Student: How does a binder grip a site that combines an exposed strand, a hydrophobic patch and several acidic side chains? The target is a response regulator receiver domain protein.

Its sequence is: MFRKVLIAEDQESANISVRKTLADLGIQHTDYVYYCDDALTRIEKALKADQPYDLLITDLSFEEDQYRQRLPNGDDLIRAVKQEQPTIKIVVFSAEDKSQVIDTLFEDLSIDAYVRKARNDAQYLKEAINTICQNRKYRSPNLKPIVKERNSYEFADFDITIISLLSQGVLQKDIPFHLQQRNIKPSGLSSVEKRLNHMKESLDFTKNEQLIAFCKDIGII

The starting minibinder is: GSRPRWVFVRLRRPKSAEEFERQVEQVYEVALEYRRKGQSVRQRIFLLRFYIGKIRRMARKYPDDPEIQRVARKYLRKLRRLLREDEALQ

Folding the sequences together gives this model.
């Protein structure tokens, strides 16, 4: 269990949930700061004193404070903290609920848990802390779906292959042959036509040439 | 090597201004994502123009809906600001 926890949070209601969670877990050494710059200062001092924090709980969005421009937001704080103490565990406790934004926190900043602020979020915070103690990652269940919801579209490798063949001058009817030569499945004409129509419909195109030009312009092919 | 995953928003015909706002907000978030991941200025400009056009065309289908018009104005302003910033980098 964590021994020394720093909390960077400027909203009182969120602090109530964090205090409840830490009390329920029996964690007694906790320090609270309202600003990202103060959080970094505390972490640096604790490192110098050989009494480092082992957990940081931080928000992403802090109220603007023009005289504190060094670290305006929680992602800036996390980046700076990881440079000083790469081994610290990080829980982000924030209102952001878009899974793709949250994915970048895990991928780019190597956070350990994300908990969305909500009524009764203390249980999610407790689950997060217990999970990351076991060196596992945690996401609270109240997040919006990843950008794979039905009004969004990602190009699969299969799609990119089809578009690339078209851009090289391969006729649509001949694409199945090229897929078979590459051992790519499915390779039937109906599957190719279904994917092409889906891609065009997803982007509001009516012609293959529009789809090809779009993909070239954004660098997919 | 793996290629960065590109995520695109399909603007569906909304049944409410709330649905329209959810979709165009997602467009704005995706535009910010591309900037954070270091996509080229040229690619970002292309995608911004693409989505600005789609949002304008969708809003024209509902000329008498003040909620949809308000949402469109809000997010077109945000996207055009990003576009101007990227155009200045060329």
């Amino acid at each position: 269990m964590f021994r020394k926890v720093l909390i960077a949070e400027d909203q009182e209601s969120a602090n109530i949930s964090v205090r409840k969670t830490l009390a329920d877990l029996g964690i007694q050494h906790t320090d609270y700061v309202y600003y990202c710059d103060d959080a970094l200062t505390r972490i640096e001092k604790a490192l110098k004193a050989d009494q480092p924090y082992d957990l940081l709980i931080t928000d992403l969005s802090f109220e603007e404070d023009q005289y504190r421009q060094r670290l305006p937001n929680g992602d800036d704080l996390i980046r700076a903290v990881k440079q000083e103490q790469p081994t610290i565990k990080i829980v982000v406790f924030s209102a952001e609920d878009k899974s793709q934004v949250i994915d970048t926190l895990f991928e780019d900043l190597s956070i350990d848990a994300y908990v969305r602020k909500a009524r009764n979020d203390a249980q999610y915070l407790k689950e997060a802390i217990n999970t990351i103690c076991q060196n596992r990652k945690y996401r609270s269940p109240n997040l919006k779906p990843i950008v794979k919801e039905r009004n969004s579209y990602e190009f699969a490798d299969f799609d990119i292959t089809i578009i690339s063949l078209l851009s090289q001058g391969v006729l649509q009817k001949d694409i199945p042959f090229h897929l078979q030569q590459r051992n790519i499945k499915p390779s039937g004409l109906s599957s190719v036509e279904k994917r092409l129509n889906h891609m065009k419909e997803s982007l509001d195109f009516t012609k293959n040439e529009q789809l090809i030009a779009f993909c070239k312009d954004i660098g997919i092919i | 090597g793996s290629r960065p995953r590109w995520v695109f928003v399909r603007l569906r015909r909304p049944k409410s201004a709330e649905e329209f706002e959810r979709q165009v907000e997602q467009v704005y978030e995706v535009a910010l994502e591309y900037r954070r991941k270091g996509q080229s200025v040229r690619q970002r400009i292309f995608l911004l123009r693409f989505y600005i056009g789609k949002i304008r065309r969708m809003a024209r289908k509902y000329p008498d809906d003040p909620e949809i018009q308000r949402v469109a104005r809000k997010y077109l302003r945000k996207l055009r600001r990003l576009l101007r910033e990227d155009e200045a980098l060329q």

Tutor: It has to satisfy backbone hydrogen bonds, cover nonpolar surface and accommodate charge. Every structure and binding verdict here is computed, not measured. Each round changes the template, the best design so far. The binder has 90 residues, and every target residue we discuss is numbered above that.

Student: What comes of V7I/R12Y/Q23R?

Tutor: The design is about as likely to bind, by the model, so the template stays. Arg23, in the binder's first helix, gains a hydrogen bond to target Asn151, but Ile7 on the strand loses valine's packing against Glu154. Loop residue 12 only grazes the target either way. Gain and loss may cancel.

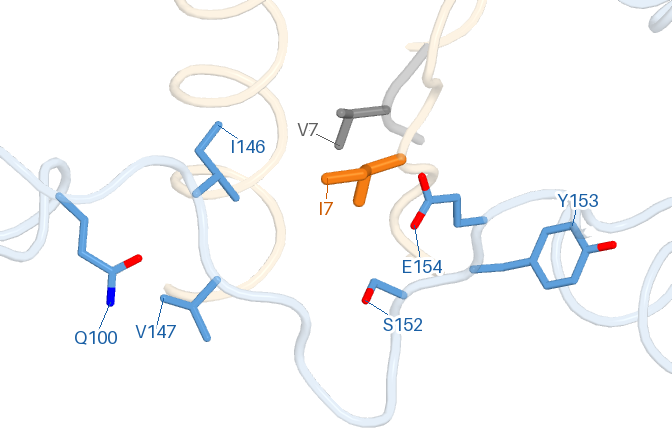
V7I near target Ser152, Tyr153 and Glu154, with the old side chain gray, the new one orange and target residues blue. Dashes in these pictures mark polar contacts in a single prediction; a bond that most other predictions lack is treated as absent in the text.

Student: And R10Q/Q26A/F50V?

Tutor: Binding is less likely, by the model, and the changes are dropped. In the template, Arg10 lies against target Glu201 and Ser202, Gln26 hydrogen-bonds to Asn151, and Phe50 covers Leu203, Phe205 and Phe214. Valine may be too short for that hydrophobic patch, but the variant cannot be placed reliably, and this round isolates no change.

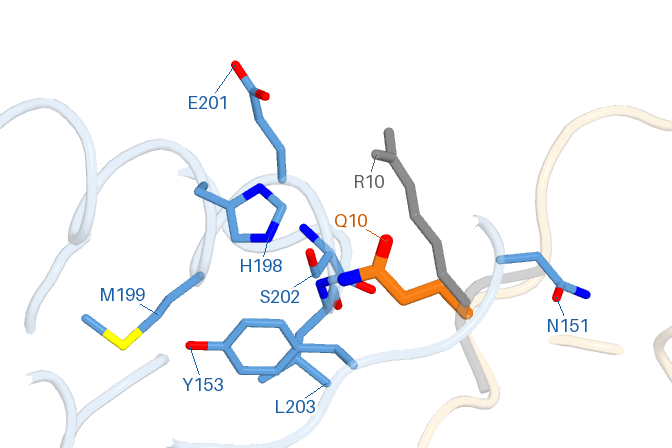
R10Q overlaid on the template's pose, near target Asn151, Glu201 and Ser202.

Student: What about Q26A alone?

Tutor: The predicted chance of binding hardly moves, and the template stands. Alanine gives up the first helix's contacts from this position to target Glu149 and Asn151. They seem dispensable, which points to position 10 or 50 for the previous loss.

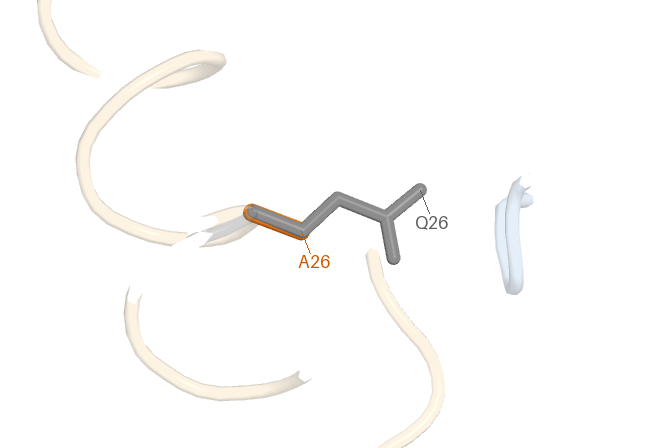
Q26A, with the old binder overlaid on the new pose.

Student: What does R3P do?

Tutor: It leaves binding about as likely, by the model, and is not kept. Binder Arg3 hydrogen-bonds from a loop to the backbone of target Ile220, whereas proline makes no lasting contact. That bond apparently matters little.

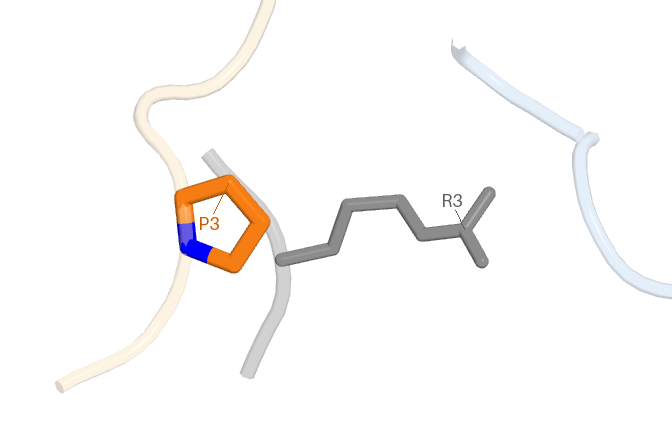
R3P, with the old binder superimposed on the new pose.

Student: How about R10K/E33S/R36K?

Tutor: The model finds this no more or less likely to bind, so nothing carries forward. Lys10 preserves the backbone hydrogen bond with target Asn151 and adds a salt bridge to Glu201, while binder Glu25 loses one to Lys98. Positions 33 and 36 have little or no contact. Lysine, long and positive, seems a fair substitute for arginine.

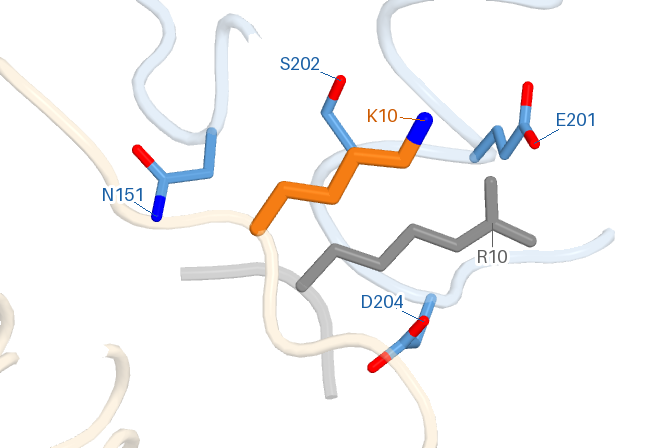
R10K beside target Asn151, Glu201, Ser202 and Asp204.

Student: And R5K?

Tutor: Predicted binding is just about as likely, and the template holds. In the binder's opening loop, Arg5 only brushes target Phe155, while lysine rests against Glu154, to no evident benefit.

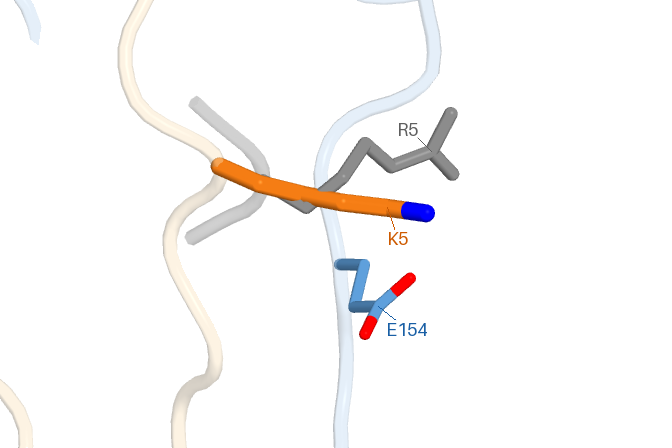
R5K by target Glu154, with the old binder overlaid on the new pose.

Student: What happens with R3S/W6F/R10K?

Tutor: That variant is less likely to bind, by the model, and is set aside. It has no dependable pose. Since losing Arg3 and introducing Lys10 are tolerated in other rounds, suspicion falls on Trp6, which sits against target Ile218 and Ile220. Phenylalanine may fit there less well, though the combination could be responsible.

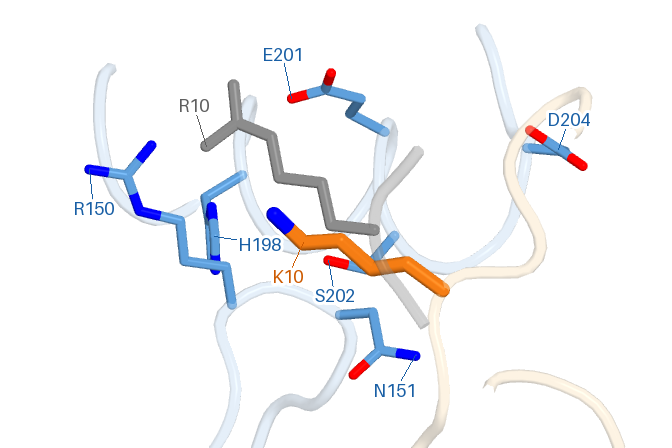
R10K near target Asn151, Glu201, Ser202 and Asp204.

Student: What of R3V/V7Y/R12Y?

Tutor: By the model, binding becomes less likely, so the template stays. Binder Val7 packs against target Glu154, and a bulky tyrosine might disturb the neighboring strand pairing. Other rounds tolerate Tyr12 and the loss of Arg3, but with no trustworthy pose this remains a guess.

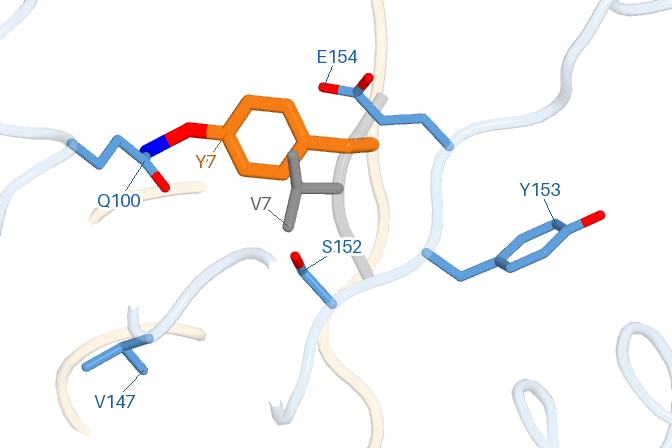
V7Y near target Ser152, Tyr153 and Glu154.

Student: And Y34W?

Tutor: This design is far more likely to bind, by the model, and becomes the template. Neither ring, in the first helix, touches the target steadily, so direct contacts don't explain it. Elsewhere, binder Pro4 gains packing against Gly219 and Phe8 against Tyr153, while Gln43 loses its hydrogen bond to Ile218. Perhaps the larger ring adjusts the binder's own packing.

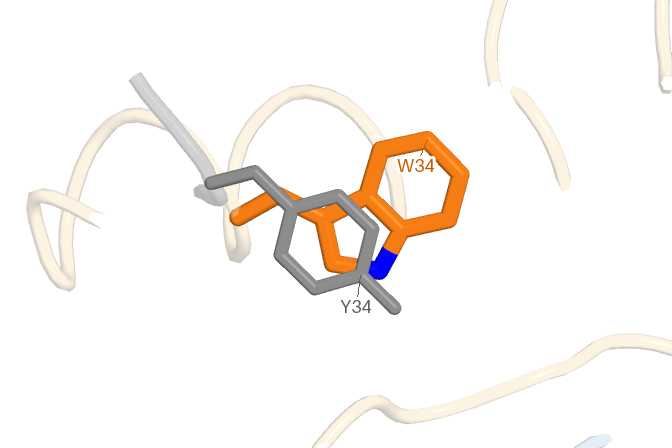
Y34W, with no target residue near enough to draw.

Student: Where does E29Q/Q39H/F46V lead?

Tutor: To a design more likely to bind, by the model, and all three changes carry forward. In the second helix, Val46 retains phenylalanine's contacts with target Asp217 and Ile218 but not Phe214. The binder shifts: Trp6 leaves Ile218 and forms a backbone hydrogen bond with Phe155, and Phe8 gains contact with Leu203. Longer strand pairing may be the benefit. Positions 29 and 39 make no stable contact, yet cannot be ruled out.

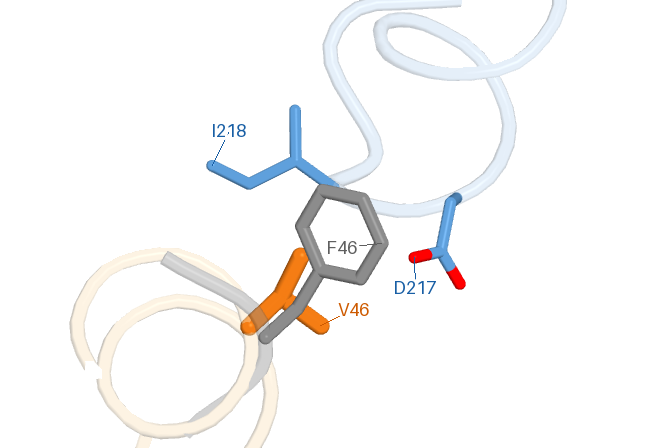
F46V by target Asp217 and Ile218, with the old binder overlaid on the new pose.

Student: What does R12Q/R36Q/V46R give?

Tutor: Much the same predicted likelihood of binding, so the template is retained. The pose moves, and Arg46 adds a salt bridge to target Asp217, but Gln12 loses arginine's hydrogen bonds to Asn151 and Tyr153. These may offset each other. Position 36 remains out of steady contact.

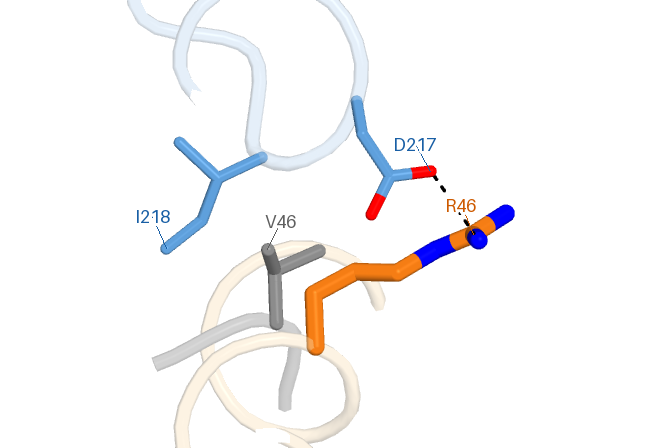
V46R beside target Asp217 and Ile218.

Student: And R10E/K54E/K78D?

Tutor: The model makes this far less likely to bind, and it is discarded. Binder Lys54 has a salt bridge with target Asp204, and glutamate puts a like charge there instead. Glu10 keeps the backbone bond to Asn151 but loses contact with Tyr153 and Glu201. The pose shifts, and Arg12's hydrogen bonds go too. Repulsion from this acidic stretch is a plausible cause, though no change is isolated. Position 78 has no steady contact.

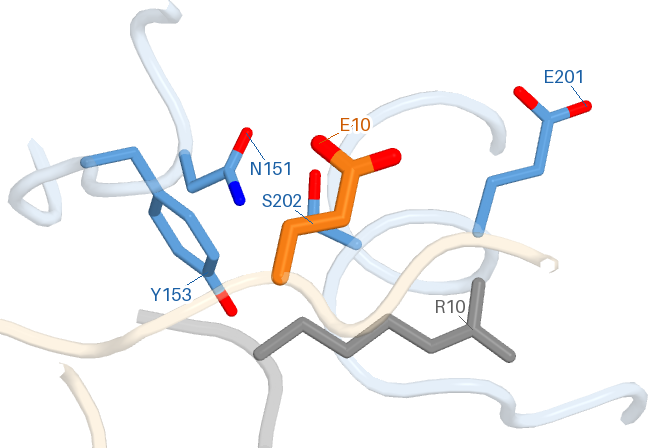
R10E near target Asn151, Tyr153, Glu201 and Ser202.

Student: How does W6Y fare?

Tutor: It is about equally likely to bind, by the model, and Trp6 stays. Tyrosine preserves the backbone bond with target Phe155 and the packing against Ile220, trading Gly219 for Ile160. Another aromatic ring with a polar group seems to serve here.

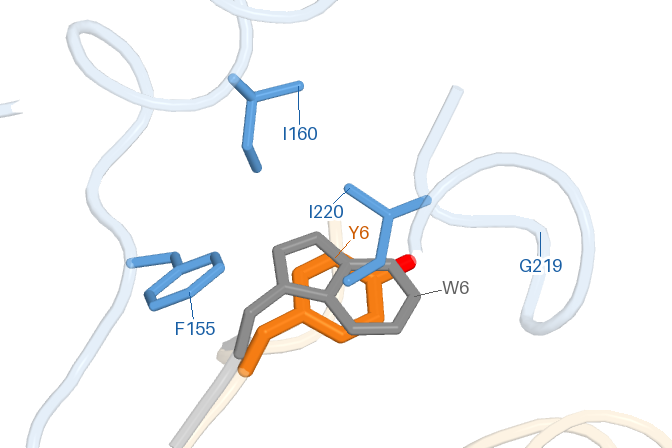
W6Y among target Phe155, Ile160, Gly219 and Ile220, with the old binder overlaid on the new pose.

Student: What about V30L/V46Y/R57K?

Tutor: Binding is more likely, by the model, and this becomes the template. Tyr46 keeps valine's contacts, reaches target Phe214 and hydrogen-bonds to Asp217. A ring with a hydroxyl plausibly suits this border between hydrophobic and acidic surface. Elsewhere, binder Arg10 and Arg22 gain salt bridges to Asp204 and Glu149, while Phe50 loses Phe205. Leu30 and Lys57 lack steady contacts but may contribute indirectly.

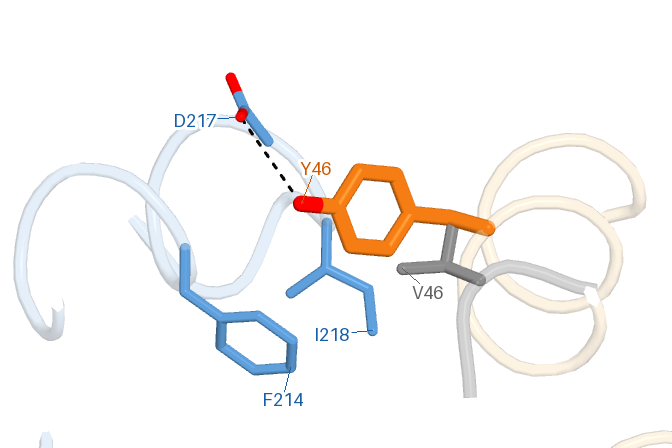
V46Y beside target Phe214, Asp217 and Ile218.

Student: And R5L/W6S/L47H?

Tutor: That design is far less likely to bind, by the model, and is not adopted. Leucine cannot reproduce Arg5's salt bridge to target Glu154, serine lacks the ring that covers Ile218, Gly219 and Ile220, and histidine adds polarity where Leu47 skims Ile218. Any of these could hurt, and no reliable pose emerges to distinguish them.

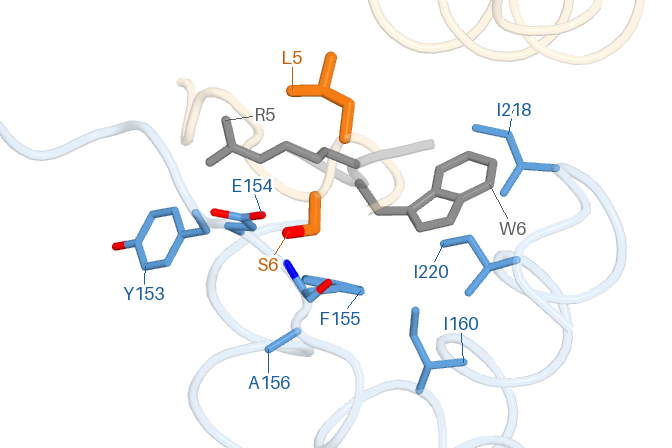
W6S and R5L overlaid on the template's pose, near target Glu154, Phe155, Ile218 and Ile220.

Student: Which design is best overall?

Tutor: The one carrying E29Q/V30L/Y34W/Q39H/F46Y/R57K. By the model, it is far more likely to bind than the start, and its interface is predicted with confidence.

Its sequence is: GSRPRWVFVRLRRPKSAEEFERQVEQVYQLALEWRRKGHSVRQRIYLLRFYIGKIRKMARKYPDDPEIQRVARKYLRKLRRLLREDEALQ

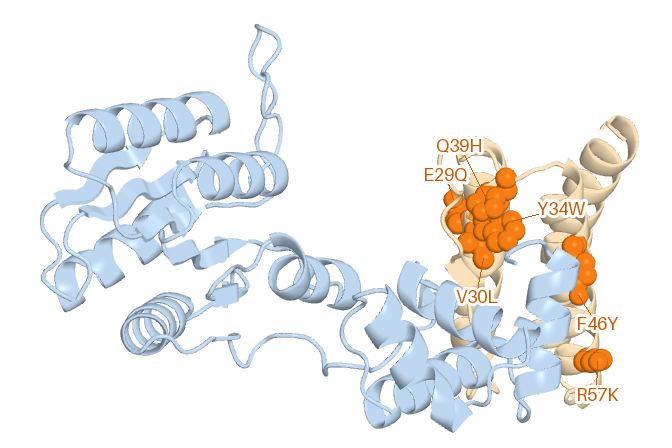
The final complex, with the target pale blue, the binder pale orange and side chains that differ from the start as orange spheres.

Student: So what does this target want from a binder?

Tutor: The predictions favor backbone pairing from binder positions 6, 8 and 10 to target Phe155, Tyr153 and Asn151. Aromatic side chains cover the hydrophobic patch: tryptophan or tyrosine at 6 against Ile220, and Phe8 and Phe50 against Leu203 and Phe214. Position 46 accepts varied side chains, with tyrosine in the best design. Trp34 is the only single change to give a gain, and in the final complex it touches Ile218.

They also favor positive side chains at 10 and 54, near target Glu201 and Asp204, with Arg5 and Arg22 meeting Glu154 and Glu149. They argue against acids at 10 and 54, small residues at 6 or 50, phenylalanine at 6 and tyrosine at 7, though each warning comes from changes made in combination.